# An antibody Fv against the CREB-binding protein bromodomain

A tryptophan presents its broad indole ring from a helix of the human CREB-binding protein bromodomain, a module that recognizes acetylated lysine. Around it, leucines, asparagines and the charged residues of nearby helices and loops form the site considered here.

Target sequence: FKPEELRQALMPTLEALYRQDPESLPFRQPVDPQLLGIPDYFDIVKNPMDLSTIKRKLDTGQYQEPWQYVDDVWLMFNNAWLYNRKTSRVYKFCSKLAEVFEQEIDPV

Starting Fv: VH: QVQLVQSGAEVKKPGASVKVSCKAFGYIFRYTDSHWVRQAPGQGLEWVGWIDLYNGNTRYAQKFQGRVTMTRDTSISTAYMELSRLRSDDTAVYYCARLVFIGPPKRKIYWGQGTMVTVSS VL: DIQMTQSPSSVSASVGDRVTIACQASQSIRFILNWYQQRPGKAPQLLIYKADDLQSGVPSRFSGSGSGTDFTLTINSLQPEDFATYYCQQVSRAPYTFGGGTKLEIK

Predicted starting complex, target first:
Amino acid sequence: FKPEELRQALMPTLEALYRQDPESLPFRQPVDPQLLGIPDYFDIVKNPMDLSTIKRKLDTGQYQEPWQYVDDVWLMFNNAWLYNRKTSRVYKFCSKLAEVFEQEIDPV
Amino acid sequence: QVQLVQSGAEVKKPGASVKVSCKAFGYIFRYTDSHWVRQAPGQGLEWVGWIDLYNGNTRYAQKFQGRVTMTRDTSISTAYMELSRLRSDDTAVYYCARLVFIGPPKRKIYWGQGTMVTVSS
Amino acid sequence: DIQMTQSPSSVSASVGDRVTIACQASQSIRFILNWYQQRPGKAPQLLIYKADDLQSGVPSRFSGSGSGTDFTLTINSLQPEDFATYYCQQVSRAPYTFGGGTKLEIK
């Protein structure tokens, strides 16, 4: 796969996640544990991921195959489901984004 | 369905080394860890360490630091644990375990069948 | 390291009884505690994830509660297949330590 072909095919699925308001807001930037007051975050989440990092990787051709992009999106979701309690807003927002992503990625 | 298959039982003398393998069958999400847990006969569970199968980073319990090395070969979906300078109190069943997503947000921990390591003179 | 103290070390109970197993952490682990069941000669199996999240396929007679340092596994209406050893494990900070185990004997 060529990087621009991947970007053209996959970017709409990422944009669909960005459009979710308020659900995408906690995911638009890397988690900053010090700023958020969650000092145990990196003990639990070993491979951080967020929408801005995925966008940069897609824009700079860091994915060679579509499944690498899909894995990074699922990594972002899995991190949120791992760290947060089922009753938290971030957990519920994550679940909404995952639902949107499944709908968007199936045709691609 | 994910299945973890470990290498067979080992009998070793004090001072020797042992290397246990843990091969995964079925799909495994590439951002996963392999944990190693041991259980001496009649005793409880003891965490040995983990390896990040994506980037190779490791973390070991302090009591094993310097004697244990965890590695992986992603091309054959296999994690390894090597324990050196064996002592009789290293006699245990060694398990590998992996956390796997089975349908978001659900997850499951898959365990290998265990590898008995016996250290005797 | 976080020490996990599990009590009792063993318990005998009859089918139909309610059994409660306690686990105490030496420092706060928030809710990041798993419960496992291990039958003789078998690998452990996850019962409860993050204190109170029952795994798929685990009977509803199992439940977990607690946060911070004090946690409880409860088995309501004990069944013969529940004869096993139970372990708690904190997964908040490495090393991810286990409790000493509770052997449940059916009497």
């Amino acid at each position: 796969f060529k990087p621009e072909e991947l970007r053209q095919a996959l970017m709409p699925t990422l944009e669909a996640l960005y459009r979710q308001d308020p659900e995408s807001l906690p995911f638009r930037q890397p988690v900053d544990p010090q700023l958020l007051g969650i000092p145990d975050y990196f003990d639990i989440v070993k491979n951080p991921m967020d929408l801005s990092t995925i966008k940069r990787k897609l824009d700079t051709g860091q994915y060679q195959e579509p499944w690498q992009y899909v894995d990074d999106v699922w990594l972002m979701f899995n991190n949120a489901w791992l760290y947060n309690r089922k009753t938290s807003r971030v957990y519920k927002f994550c679940s909404k984004l995952a639902e949107v992503f499944e709908q968007e990625i199936d045709p691609v | 369905q994910v299945q973890l298959v470990q290498s067979g039982a080992e009998v070793k003398k004090p001072g020797a080394s042992v290397k246990v393998s843990c091969k995964a069958f079925g799909y495994i999400f590439r951002y996963t860890d392999s944990h190693w847990v041991r259980q001496a006969p009649g005793q409880g569970l003891e965490w040995v360490g983990w390896i990040d199968l994506y980037n190779g980073n490791t973390r070991y319990a302090q009591k094993f630091q310097g004697r244990v090395t965890m590695t992986r070969d992603t091309s054959i979906s296999t994690a390894y644990m090597e324990l050196s300078r064996l002592r009789s109190d290293d006699t245990a069943v060694y398990y590998c375990a992996r956390l796997v997503f089975i349908g978001p947000p659900k997850r499951k921990i898959y365990w290998g069948q265990g590898t008995m390591v016996t250290v005797s003179s | 390291d976080i020490q996990m103290t599990q009590s009792p070390s063993s318990v005998s109970a009859s089918v139909g009884d309610r059994v409660t197993i306690a686990c105490q952490a030496s420092q706060s682990i928030r809710f990041i505690l798993n419960w496992y069941q291990q039958r003789p000669g078998k690998a452990p199996q996850l019962l409860i994830y993050k204190a109170d999240d029952l795994q798929s396929g685990v009977p509803s007679r199992f439940s977990g509660s607690g946060s911070g340092t004090d946690f409880t596994l409860t088995i309501n209406s004990l069944q013969p297949e529940d004869f096993a050893t139970y372990y708690c494990q904190q997964v908040s900070r490495a090393p991810y330590t286990f409790g000493g185990g509770t052997k449940l004997e059916i009497k």

Every structure here is predicted, and every binding outcome is inferred from those models, not measured. Numbering runs sequentially along each chain, and residues without a heavy-chain or light-chain label belong to the target. Each variant is compared with the parent sequence, meaning the best design up to that point.

## The CDR-H3 tip at W81

The variant carrying heavy-chain P105->G is predicted to outperform the parent sequence in binding. Proline rests against target W81, whereas glycine only grazes W81 and Y91. Since direct contact shrinks, the benefit may come from a freer loop backbone. The edit is carried forward.

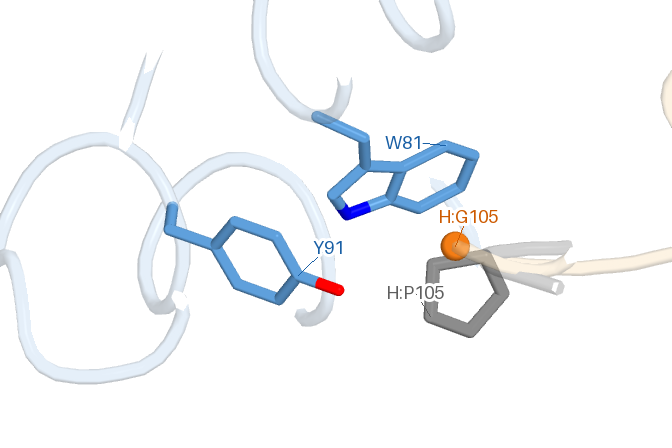
Heavy-chain P105->G beside target W81 and Y91, with the old side chain gray, the new one orange and target residues blue. These views use one predicted model apiece and draw its polar contacts as dashes; the discussion ignores those that don't recur across predictions.

Heavy-chain G105->F, placed in the new parent sequence, shifts modelled binding unfavorably. The ring lies against W81, Y91 and S95, but heavy-chain R30 loses its hold on Q68. Position 105 seems to value smallness or flexibility over added contact, and glycine stays.

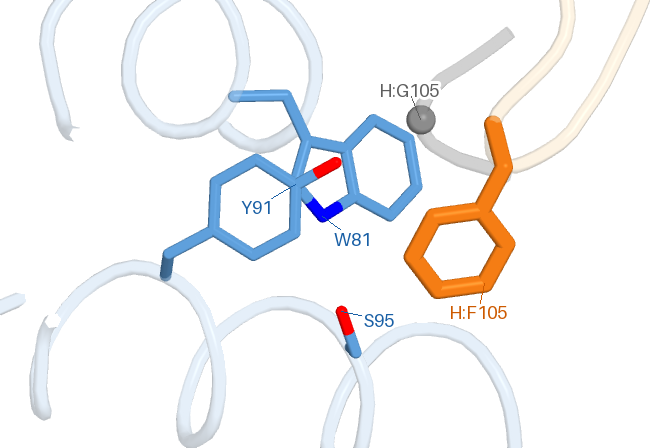
Heavy-chain G105->F with target W81, Y91 and S95.

With heavy-chain P104->R, predicted binding appears enhanced. Proline contacts W74 and W81; arginine keeps W81, and the backbone at heavy-chain positions 104 and 105 now hydrogen-bonds to N78. Heavy-chain F101 also reaches L82 and heavy-chain R59 pairs with D43, plausibly outweighing some lost CDR-H1 packing. This variant becomes the parent sequence.

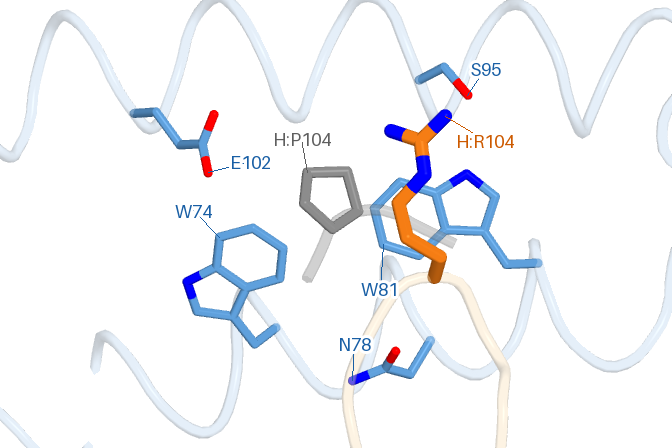
Heavy-chain P104->R with target W74, N78 and W81.

Heavy-chain R104->N is expected to be detrimental to binding. The short amide only brushes W81 and Y91, and both backbone bonds to N78 disappear. Merely avoiding proline is apparently insufficient, so arginine remains.

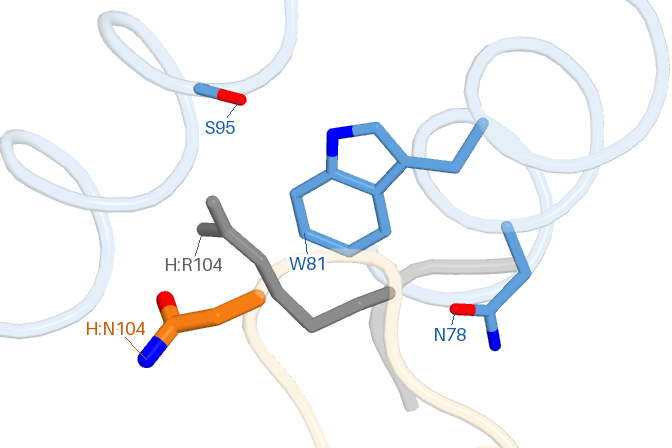
Heavy-chain R104->N with target N78, W81 and S95.

## CDR-L3 at D40 and D43

The light-chain R93->N variant's computed affinity decreases. Arginine lies along D40 and D43 and forms a salt bridge with the latter. Asparagine still hydrogen-bonds to D43, but a neutral amide probably complements this acidic patch less well. The edit is dropped.

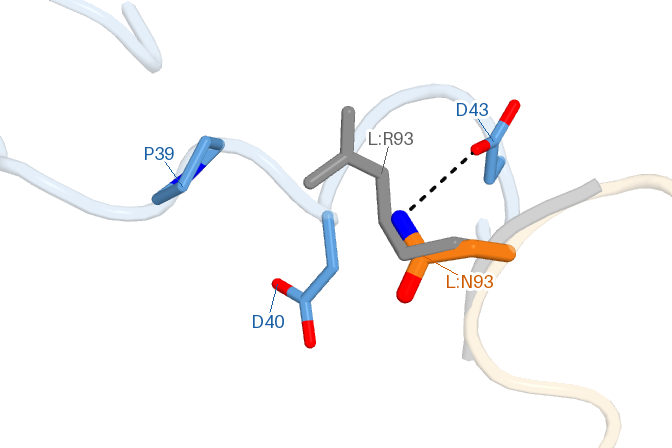
Light-chain R93->N with target P39, D40 and D43.

## The heavy chain along the N78 helix

Swapped into the parent sequence, heavy-chain F101->L impairs predicted binding. In CDR-H3, phenylalanine spans N78 and L82, while leucine reaches only N78, and the backbone bond from heavy-chain R104 to N78 is lost. The larger ring may help seat the loop, and it is retained.

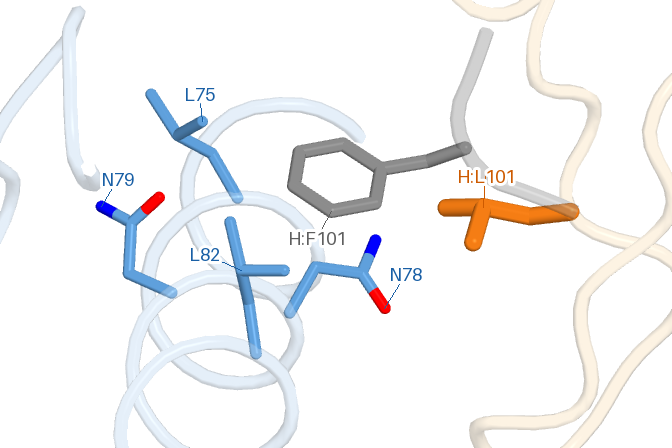
Heavy-chain F101->L with target L75, N78, N79 and L82.

The variant carrying heavy-chain R104->H underperforms the parent sequence in modelled binding. Histidine keeps contact with W81 and hydrogen-bonds to E102, but lacks arginine's backbone bond to N78. Heavy-chain F101 also leaves L82, and heavy-chain R59 loses its salt bridge to D43. The new bond seemingly cannot compensate, and the edit is set aside.

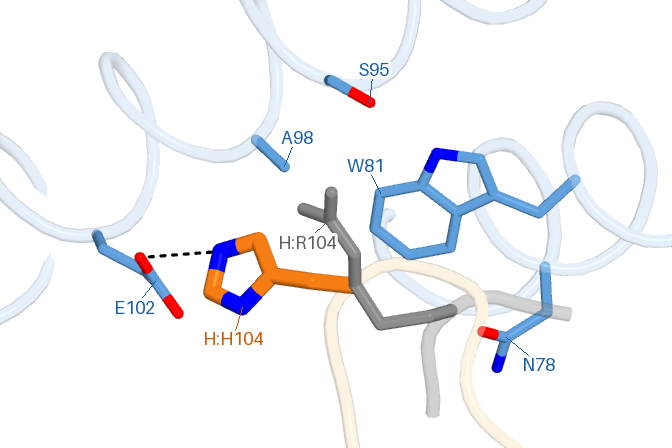
Heavy-chain R104->H with target N78, W81 and E102.

Heavy-chain R104->F leaves predicted binding about where it was. The backbone bonds to N78 go, but the ring meets W81, A98, E99 and E102. Broader packing may offset the lost bonds, which suggests that positive charge is not essential here. The parent sequence keeps arginine.

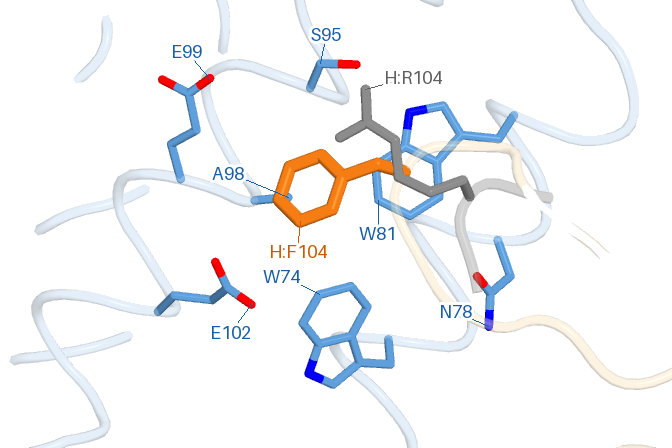
Heavy-chain R104->F with target N78, W81, A98, E99 and E102.

In the presence of heavy-chain Y31->H, computed binding appears diminished. This CDR-H1 tyrosine touches N47 and L75 and hydrogen-bonds to D72. Histidine retains only L75, probably because it is too short to bridge these residues. Tyrosine stays.

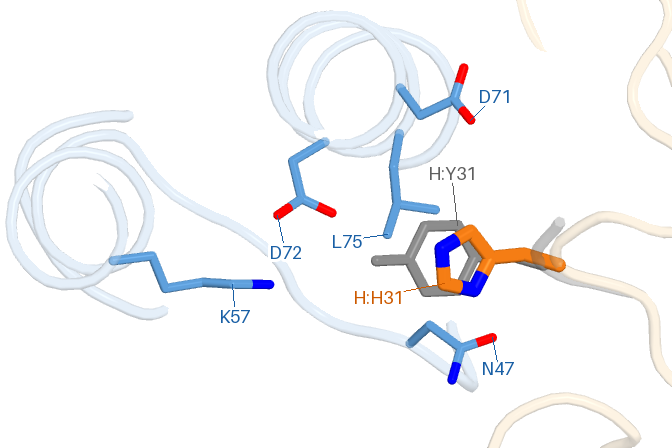
Heavy-chain Y31->H with target N47, D72 and L75.

## CDR-L1 between D40 and Y83

Light-chain R30->F is predicted to be strongly detrimental to binding. Arginine forms a salt bridge with D40 and both leans on and hydrogen-bonds to Y83. Phenylalanine merely sits against D40, offering the carboxylate neither charge nor a donor. Several heavy-chain contacts also lapse, and the edit is discarded.

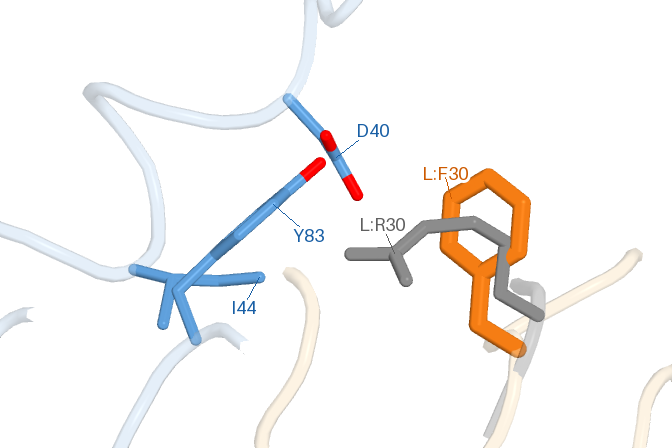
Light-chain R30->F with target D40, I44 and Y83.

The light-chain R30->V variant's modelled affinity falls sharply. Valine gives up D40 and Y83 for a faint contact with R85. The Fv shifts on the target, and heavy-chain D33 loses its salt bridge to K46. With both large and small hydrophobic replacements faring badly, arginine's polar contacts look like an anchor, and it is kept.

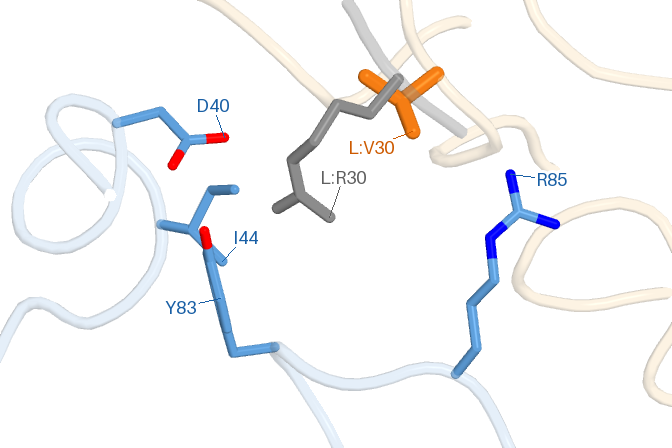
Light-chain R30->V with target D40, Y83 and R85.

## The target segment from D40 to N47

Introduced into CDR-H2, heavy-chain D52->N boosts predicted binding. Aspartate hydrogen-bonds to N47; asparagine preserves that link and adds one to the K46 backbone. The likely reason is that an amide can donate a hydrogen bond to a backbone carbonyl, which a carboxylate cannot. Heavy-chain R107 also gains contact with L82. The edit joins the parent sequence.

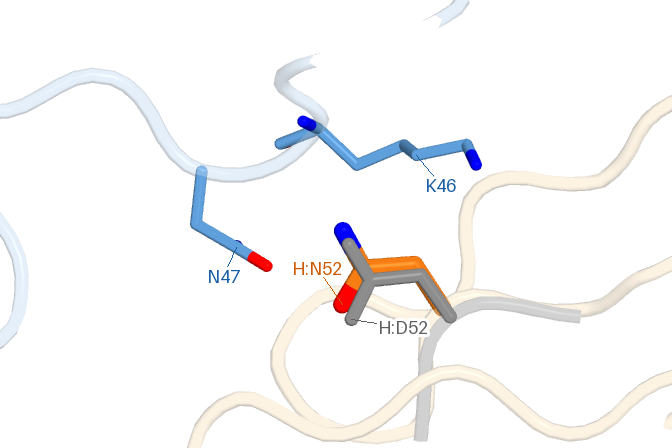
Heavy-chain D52->N with target K46 and N47.

The variant carrying light-chain S92->M falls short of the parent sequence in computed binding. This CDR-L3 serine skims D40, D43 and I44. Methionine presses against D40, while light-chain R93 loses its packing there and light-chain R30 its packing with Y83. The added bulk may disturb these arginines, so serine remains.

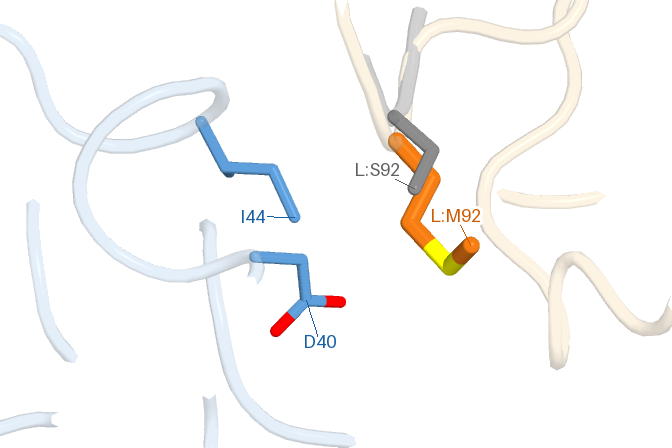
Light-chain S92->M with target D40 and I44.

## CDR-H3 and CDR-H1

Heavy-chain R104->P, which restores the starting residue, shifts predicted binding unfavorably. In this parent sequence, arginine contacts W81, hydrogen-bonds to S95 and engages N78 through its backbone. Proline touches W74 and W81 but makes neither bond, and heavy-chain G105 also loses its bond to N78. Proline's rigid ring and missing backbone NH may both contribute. The reversion is not kept.

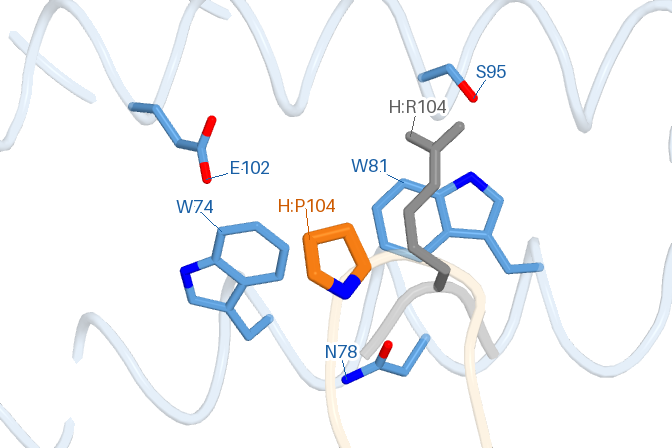
Heavy-chain R104->P with target W74, N78, W81 and S95.

With heavy-chain D33->Y, modelled binding appears greatly diminished. Both side chains lie against K46, but only aspartate forms a salt bridge with it. Heavy-chain R104 also loses its contacts with N78 and W81. Lost charge pairing and added bulk could each play a part, and aspartate stays.

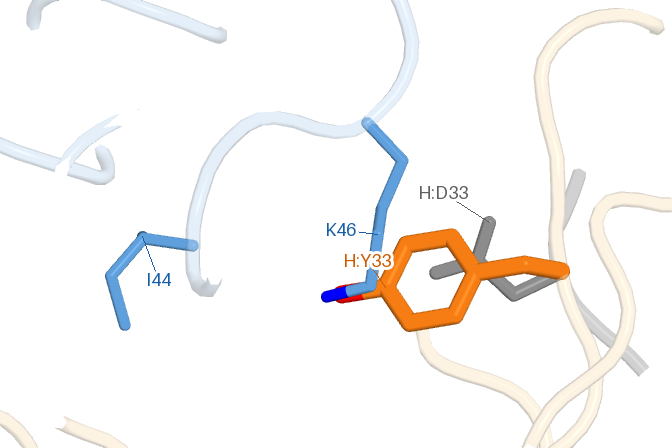
Heavy-chain D33->Y with target I44 and K46.

Heavy-chain R30->T is expected to be roughly neutral for binding. Arginine forms a salt bridge with D72 and hydrogen-bonds to the Q68 backbone, but sits near the positive K57. Threonine only grazes W67 and D71, so relief from repulsion may balance the lost bonds. The parent sequence is unchanged.

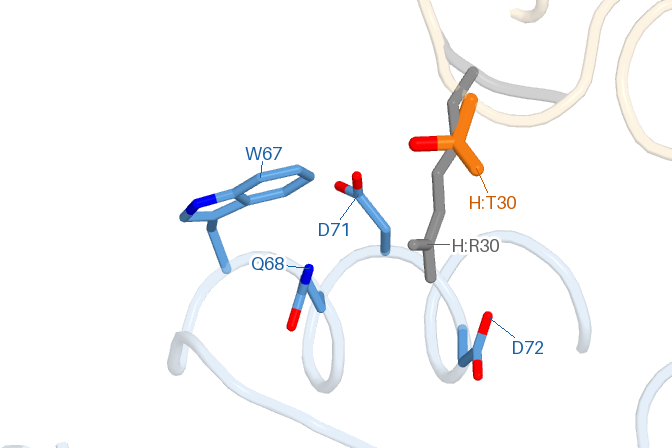
Heavy-chain R30->T with target W67, Q68, D71 and D72.

## The whole interface

The best design overall carries heavy-chain D52->N/P104->R/P105->G. It is predicted to bind far better than the starting Fv, and its interface is modelled with confidence.

Final Fv: VH: QVQLVQSGAEVKKPGASVKVSCKAFGYIFRYTDSHWVRQAPGQGLEWVGWINLYNGNTRYAQKFQGRVTMTRDTSISTAYMELSRLRSDDTAVYYCARLVFIGRGKRKIYWGQGTMVTVSS VL: DIQMTQSPSSVSASVGDRVTIACQASQSIRFILNWYQQRPGKAPQLLIYKADDLQSGVPSRFSGSGSGTDFTLTINSLQPEDFATYYCQQVSRAPYTFGGGTKLEIK

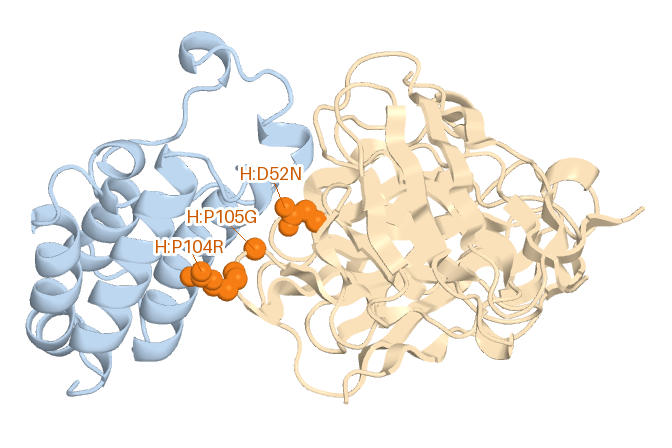
The final complex, with the target pale blue, the binder pale orange and side chains that differ from the start as orange spheres.

The predictions most strongly favor two charge pairs: light-chain R30 with target D40, supported by Y83, and heavy-chain D33 with target K46. They also favor a positive light-chain R93 at D43, an amide at heavy-chain position 52 for K46 and N47, and the aromatic reach of heavy-chain Y31 and heavy-chain F101 along the helix from D72 to L82.

Near target W81, the models prefer glycine at heavy-chain position 105 and arginine or phenylalanine at heavy-chain position 104. They disfavor proline at either position, phenylalanine at 105, and asparagine or histidine at 104. They also argue against methionine at light-chain position 92 and, above all, against trading the binder's side of either anchoring charge pair for an aromatic or hydrophobic side chain.